The nanobody in this study covered a surface made of a helix and several neighbouring strands, rich in methionine and leucine and fringed with charged side chains. That surface belonged to the target, an archaeal nascent polypeptide-associated complex protein. All structures and binding effects described here came from calculation rather than experiment.

Target sequence: MARTPSRRLRRMMKQMGLKMDALSDIEEVILRGRDREIIIEEPIVTILDMRGERIYQIAGGRVREQRAEGKPIPEEDILLVAQQAGVSLEEARRALEEAEGDLAKAILMLKTG

Starting nanobody: QVQLQESGGGLVQAGGSLRLSCAASGNTFSIIVTGWYRQAPGKERELVAGISITGSTKYADSVKGRFTISRDNAKNTVYLQMNSLKPEDTAVYYCAVVRQNPSNPPVLDDYWGQGTQVTVSS

In silico complex, binder last:
Amino acid sequence: MARTPSRRLRRMMKQMGLKMDALSDIEEVILRGRDREIIIEEPIVTILDMRGERIYQIAGGRVREQRAEGKPIPEEDILLVAQQAGVSLEEARRALEEAEGDLAKAILMLKTG
Amino acid sequence: QVQLQESGGGLVQAGGSLRLSCAASGNTFSIIVTGWYRQAPGKERELVAGISITGSTKYADSVKGRFTISRDNAKNTVYLQMNSLKPEDTAVYYCAVVRQNPSNPPVLDDYWGQGTQVTVSS
């Protein structure tokens, strides 16, 4: 059962102009940085509104990190993987991204699936 | 979870100044707002000043222009600079915070210090 805020806390929130809402339909949060992404799966997401100021708070969830590849995947590699594995270009691209640009690994992943 | 320790109170003549400090310890990362409250004898506790995690401030009308709230994140400390003090500022001053508890569902909790006496003589 969710805890109901105490009368004292509710008064403090009103005096400070603080409102809180939970976002119950969020399946993941992605923190997309210049060099990496942090993915938080099944997070607890809260909106805090403080007199015209919004703060999103993220808690819990399973956290994983993907390091951004510093280079785009060459189109040549995508075509090669698609041809070798007998898959679409989109599937080849996704496999190469998962394999971090490793052609042999991407082909193996697609052939074992 | 959060422990708050006020300091800096005392006796001061009208027109004088005091600086209150509120040092926070424990699980301070998720503190959203910090406020100074005061309670004079026979009166209800009232908000004096508040400061949010982003630095936004709010003041009671009775203290605007005289009091300044500020924060030192490195020390986990919030200050209340009280200038041009008046006898009607006499009260016990409390530091309080609202902290987000990352439970499911999320809830907010409040934590309070024990208070520090400010007495302004005429």

Residues are numbered sequentially along each chain, without an antibody numbering scheme. Every mutation was in the nanobody, and each candidate was built on and compared with the current lead, initially the starting design.

## Candidate 1

V33->T in CDR1, T54->N in CDR2 and L108->V in CDR3 left predicted binding unchanged. T33 gained contact with target L18, and N54 kept the hydrogen bond to target E53 while trading I55 for M50. The shorter V108 still touched target M20 but met L9 instead of M13 and L18. Gains and losses may have cancelled.

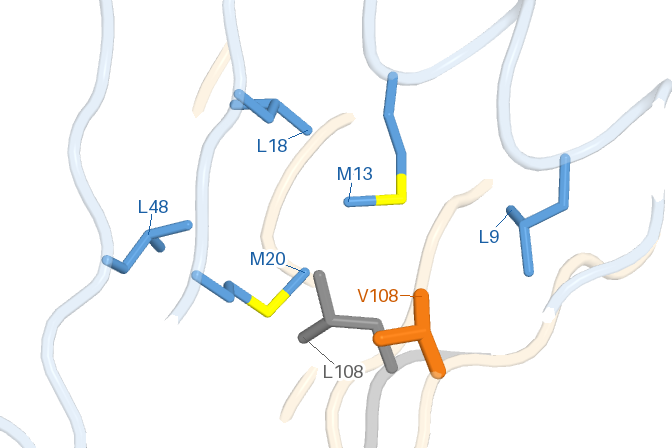
L108->V beside target L9, M13, L18, M20 and L48, with the old side chain gray, the new one orange and target residues blue. The close-ups each come from a single predicted structure, whose polar contacts are dashed; some don't hold up in repeat predictions, and the text doesn't count them.

## Candidate 2

With I53->R and K58->Q in CDR2, the candidate scored level with the current lead. Arginine gave up the isoleucine's hydrophobic contact with target I55 and found no lasting partner. Q58 hydrogen-bonded to the backbone of target Q15 and lay against R51, both of which the lysine had only grazed, perhaps offsetting that loss.

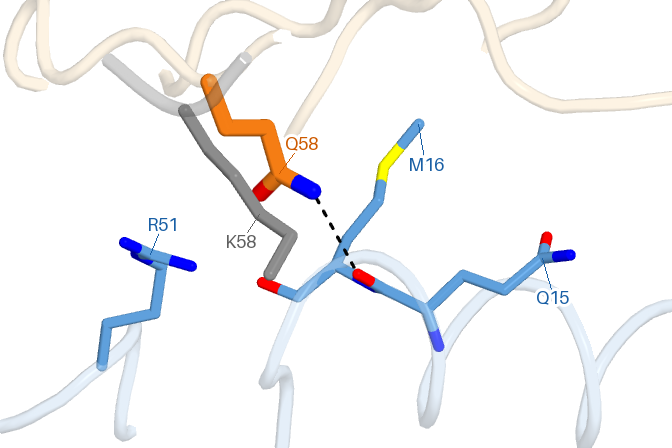
K58->Q near target Q15, M16 and R51.

## Candidate 3

I53->L alone made no difference to predicted binding. Leucine rested against target I55 as isoleucine had, suggesting that this CDR2 contact did not depend on where the side chain branched.

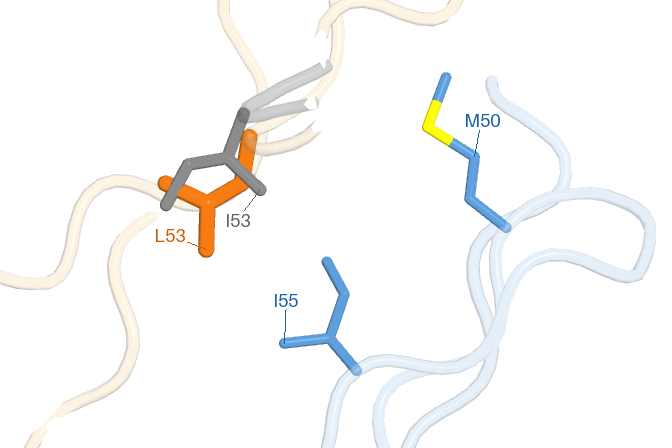
I53->L with target M50 and I55.

## Candidate 4

S52->D in CDR2 and P106->A in CDR3 improved predicted binding. Like the serine, D52 lay against target M50, while alanine largely gave up the proline's contacts with target A22, I44 and T46. Nanobody I53 gained contact with M50, but nanobody T54 and Q100 lost their hydrogen bonds to target E53 and T46, respectively.

These contacts did not explain the gain, and neither mutation was tested alone. Both were carried forward in what became the current lead.

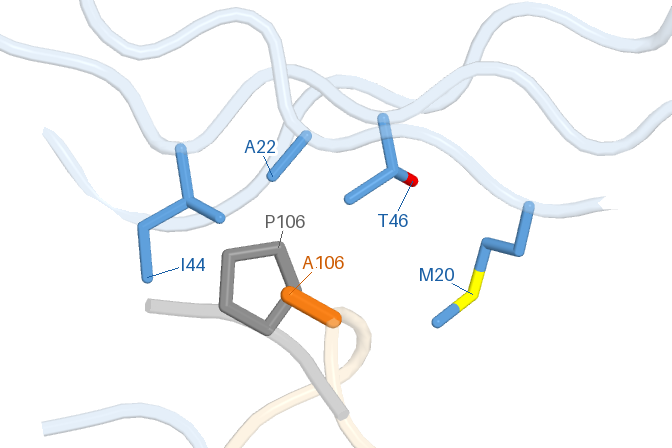
P106->A facing target M20, A22, I44 and T46.

## Candidate 5

The modelled interaction was about as strong after I32->K in CDR1 and V107->A in CDR3. K32 lost contact with target L18 but stayed against L48 and hydrogen-bonded to Q57; lysine can offer both a hydrocarbon stem and a polar tip. A107 no longer reached target R3, with no evident net cost.

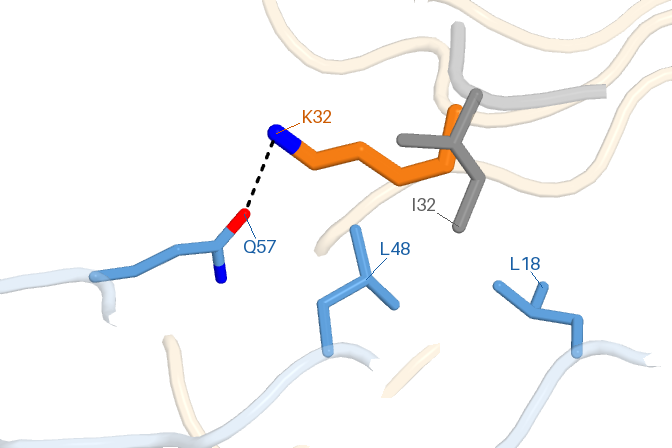
I32->K among target L18, L48 and Q57.

## Candidate 6

G35->R, at the end of CDR1, sharply reduced predicted binding. The glycine had just brushed target M16, and with arginine there the nanobody could not be placed reliably on the target. Probably a long, charged side chain had no room against the hydrophobic helix, though there were no trustworthy contacts to confirm this.

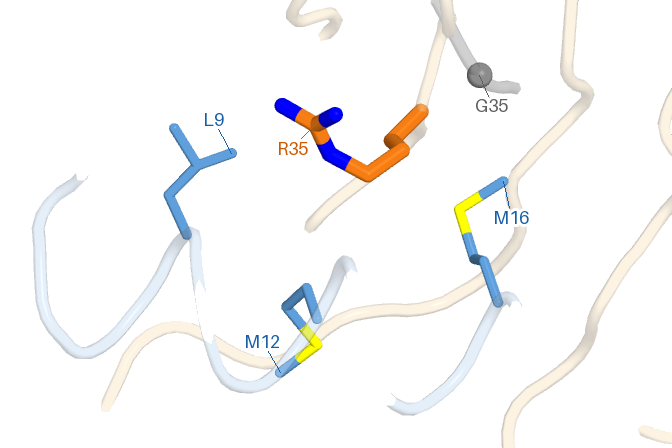
G35->R near target L9, M12 and M16.

## Candidate 7

Predicted binding held steady with T57->L in CDR2. Both residues hydrogen-bonded to target R51 through their backbone, an interaction that generally asks little of the side chain.

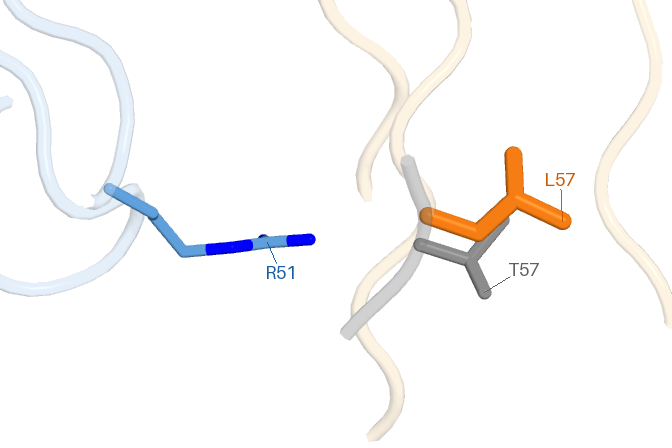
T57->L next to target R51.

## Candidate 8

V98->I in CDR3 made the modelled interaction stronger. In the current lead, valine had contacted only target L9, whereas isoleucine also reached M12, M13 and L18. Nearby, nanobody Q100 gained contact with target L48.

Isoleucine keeps valine's branched shape and adds a carbon, which likely filled spare room among these nonpolar residues. As the only mutation, it could take the credit, and it joined the current lead.

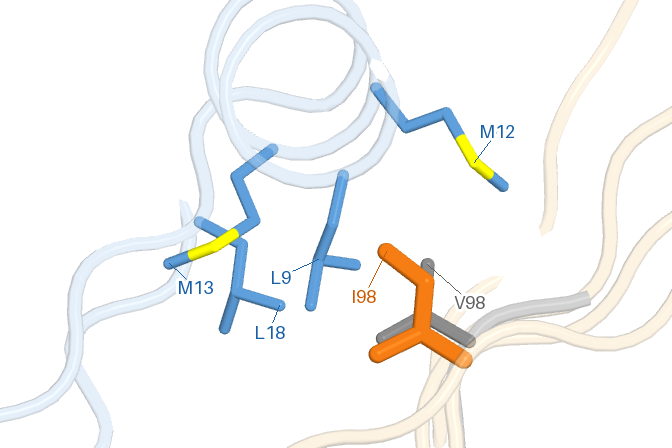
V98->I among target L9, M12, M13 and L18.

## Candidate 9

Pairing I53->L with T54->L in CDR2 gave no change in predicted binding. L53 preserved the contacts with target M50 and I55. L54 settled against target M50, E53 and I55, where threonine had made only glancing contact, but nanobody V33 lost touch with target M16. More local contact did not guarantee a net gain.

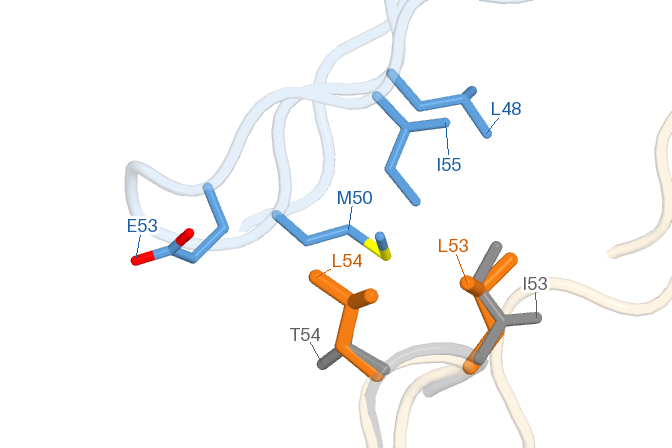
T54->L and I53->L with target L48, M50, E53 and I55.

## Candidate 10

The candidate carrying I51->T and S56->R in CDR2 scored on a par with the current lead. Position 51 still only skimmed target M16. Where serine had hydrogen-bonded to target R51, R56 bonded to the backbone of M50 and R51 and formed a salt bridge with E53.

In the framework, E44 paired with target R11, while Y37 lost its hydrogen bond to target Q15. The new polar contacts may have barely repaid the cost of displacing water.

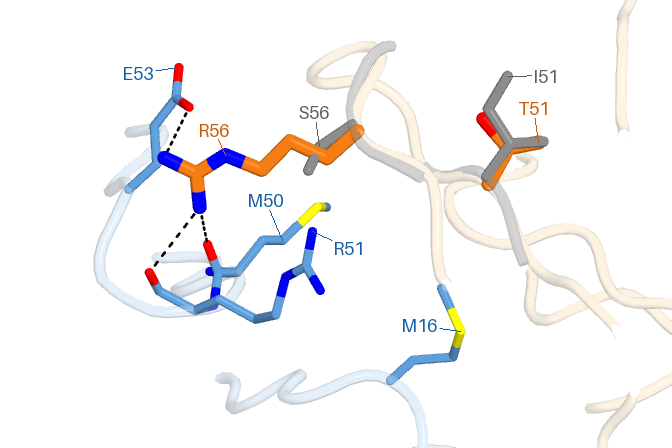
S56->R and I51->T near target M16, M50, R51 and E53.

## Candidate 11

With I51->L in CDR2 and L108->N and D110->E in CDR3, the nanobody was predicted to bind more weakly. L51 lost a faint contact with target M16. N108 kept target M20 but lost M13, and nanobody I98 lost target L18. E110 still lay against target L9 and M12, but touched R8 without the aspartate's salt bridge.

A polar amide in a hydrophobic patch and a broken charge pair were both plausible causes, and the candidate could not separate them.

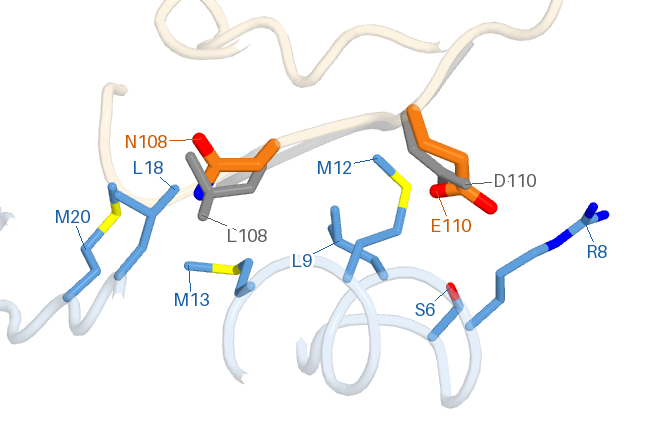
D110->E and L108->N with target S6, R8, L9, M12, M13, L18 and M20.

## Candidate 12

F29->L and S30->G in CDR1, together with T54->L in CDR2, scored above the current lead. Positions 29 and 30 made no persistent target contact before or after. L54 replaced threonine's slight touch with fuller contact against target M50, E53 and I55. Elsewhere, nanobody Y37, N104 and P105 gained contacts with target M12, I44 and T46, respectively.

Leucine seemed suited to this mostly nonpolar strand surface, but it had made the same contacts in candidate 9 without a net benefit. The CDR1 mutations may have helped indirectly, through loop shape. All three entered the current lead.

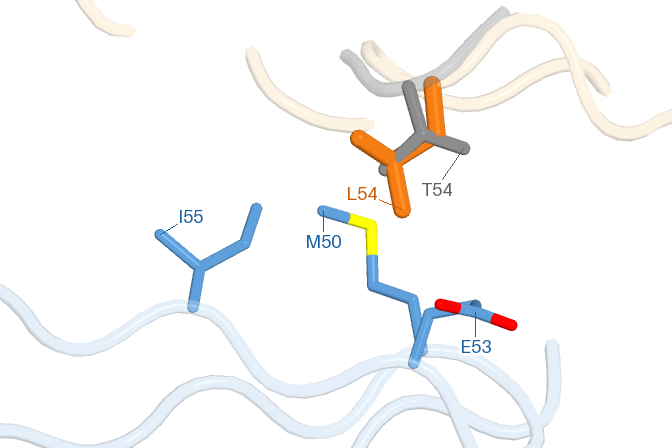
T54->L against target M50, E53 and I55.

## Candidate 13

I53->L in CDR2 and V107->I in CDR3 left the modelled interaction no stronger or weaker. L53 kept target M50 but lost I55, and I107 lacked the valine's contact with target R3. Nanobody I32 picked up M50. The lost contacts appeared to be minor or compensated.

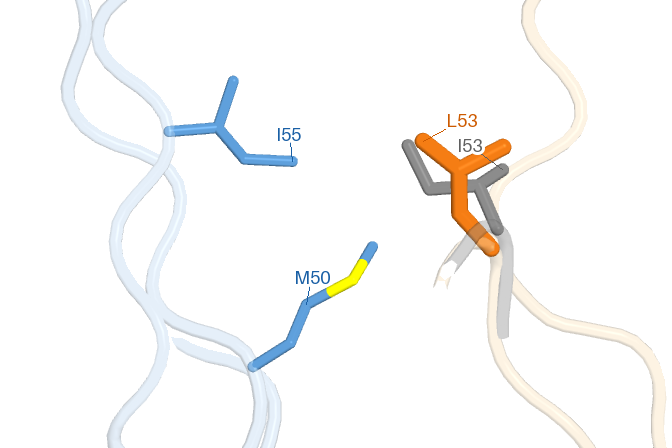
I53->L beside target M50 and I55.

## Candidate 14

On its own, I53->L again left predicted binding unchanged. Leucine touched target M50 but not I55, which isoleucine had also reached. Neighbouring nanobody L54 already covered I55, possibly making that contact dispensable.

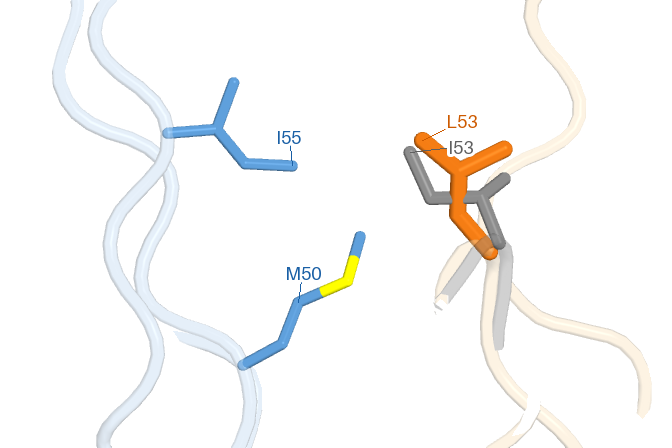
I53->L near target M50 and I55.

## Candidate 15

V33->I in CDR1 scored about the same as the current lead. Isoleucine retained the contact with target M16 and extended to L18. The same substitution had helped at position 98, so the value of an extra carbon evidently depended on its surroundings.

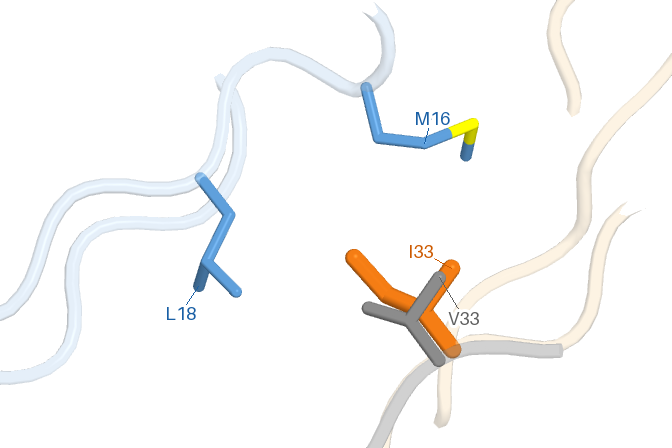
V33->I with target M16 and L18.

## Candidate 16

Predicted binding was unaffected by T57->D in CDR2 combined with A106->M and L108->I in CDR3. D57 kept the backbone hydrogen bond to target R51. M106 reached target A22 and I44 more fully than alanine had, although nanobody P105 lost I44. I108 retained target M13 and M20 and added L9, consistent with this patch accepting several aliphatic shapes.

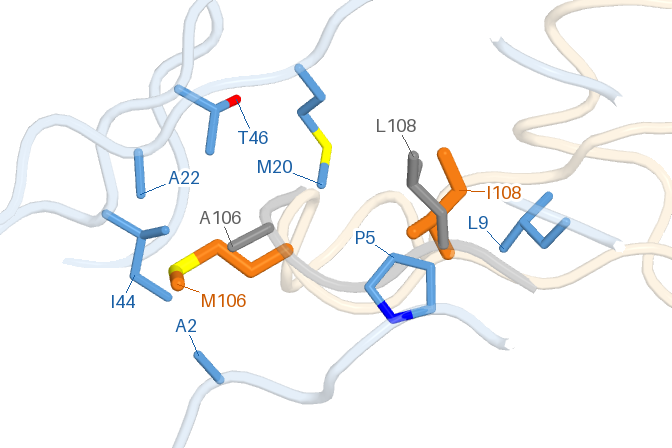
L108->I and A106->M with target A2, P5, L9, M20, A22, I44 and T46.

## Candidate 17

V107->I alone in CDR3 did not shift predicted binding. The valine's contact with target R3 disappeared and nothing replaced it, suggesting that it had contributed little.

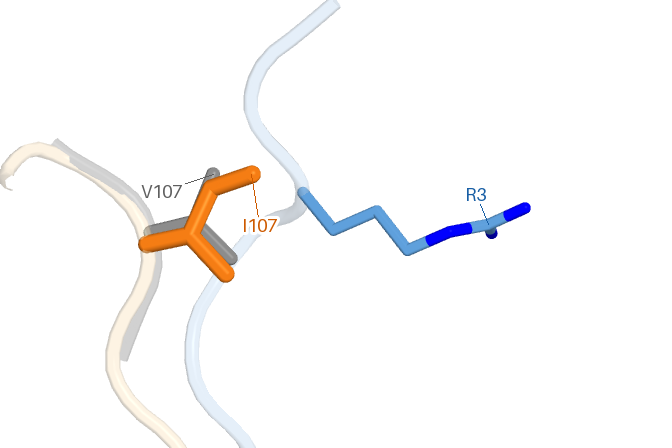
V107->I near target R3.

## Candidate 18

The modelled interaction became far weaker with I53->E in CDR2 and N104->V and D110->N in CDR3. E53 of the nanobody kept target M50 but lost I55, and V104 left target I44, only grazing M1. Neutral N110 stayed against target L9 and M12 but could not form the salt bridge to R8. The nanobody also changed position on the target.

Loss of that salt bridge, shared with candidate 11, was a likely contributor. The new glutamate may also have been repelled by the target's own E53, but no mutation was isolated.

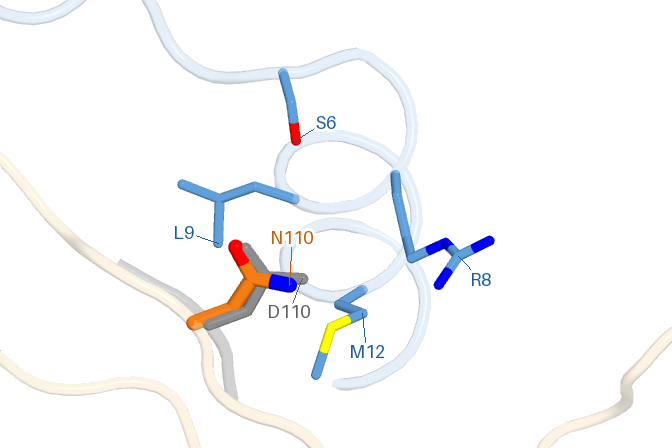
D110->N with target S6, R8, L9 and M12.

## Candidate 19

D52->T in CDR2 and I98->V in CDR3 reduced predicted binding. T52 lay against target M50 as aspartate had, but valine retained only target L9, giving up M12, M13 and L18. This mirrored candidate 8 and pointed to position 98, although a contribution from position 52 could not be excluded.

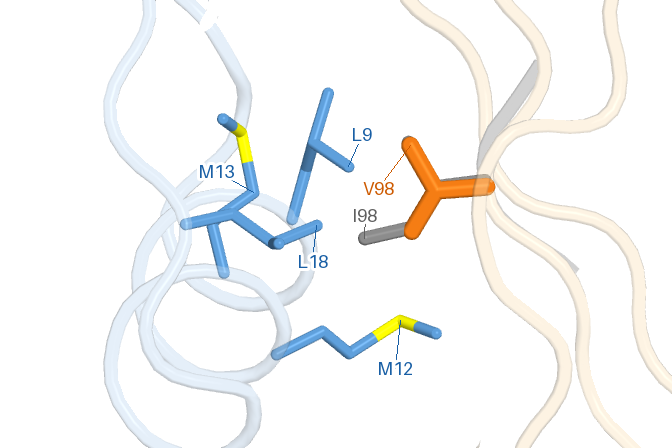
I98->V among target L9, M12, M13 and L18.

## The resulting design

Candidate 12 was the best overall, carrying F29->L, S30->G, S52->D, T54->L, V98->I and P106->A. It was predicted to bind far more tightly than the starting nanobody, with moderate confidence in the modelled interface.

Final nanobody: QVQLQESGGGLVQAGGSLRLSCAASGNTLGIIVTGWYRQAPGKERELVAGIDILGSTKYADSVKGRFTISRDNAKNTVYLQMNSLKPEDTAVYYCAVIRQNPSNPAVLDDYWGQGTQVTVSS

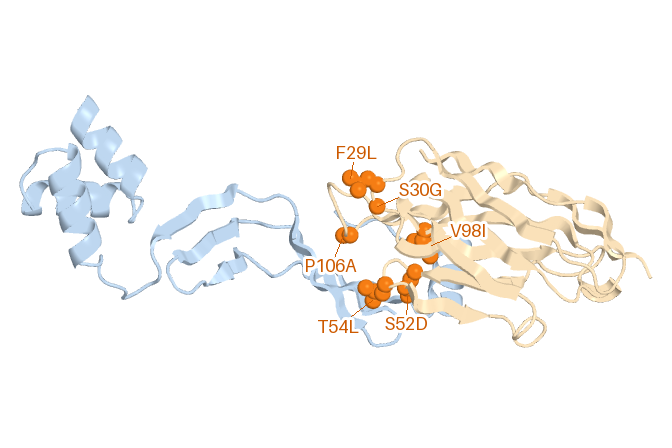
The final complex, with the target pale blue, the nanobody pale orange and the side chains that differ from the start as orange spheres.

## What the target wanted from a binder

The predictions favored close hydrophobic filling around target L9, M12, M13, L18 and M20. Isoleucine at nanobody position 98 had the clearest support, alongside an aliphatic residue at 108. Framework Y37, L47 and W112 covered more of the helix, while nanobody D110 and D109 paired with target R8 and R3. Aspartate at 110 looked worth preserving, although it was never changed alone.

On the strands, the favored design placed nonpolar I53 and L54 against target M50 and I55, and P105 over target I44 and T46. Its D52, A106, L29 and G30, like L54, helped only as parts of combinations. Nanobody positions 33, 57 and 107 tolerated variation, and extra polar contacts from 56 or 58 brought no net gain in the combinations tried.

The predictions argued most directly against replacing nanobody G35 with a bulky, charged residue. They also cautioned against shrinking I98, making position 108 polar, placing an acid at 53, or breaking the salt bridge to target R8.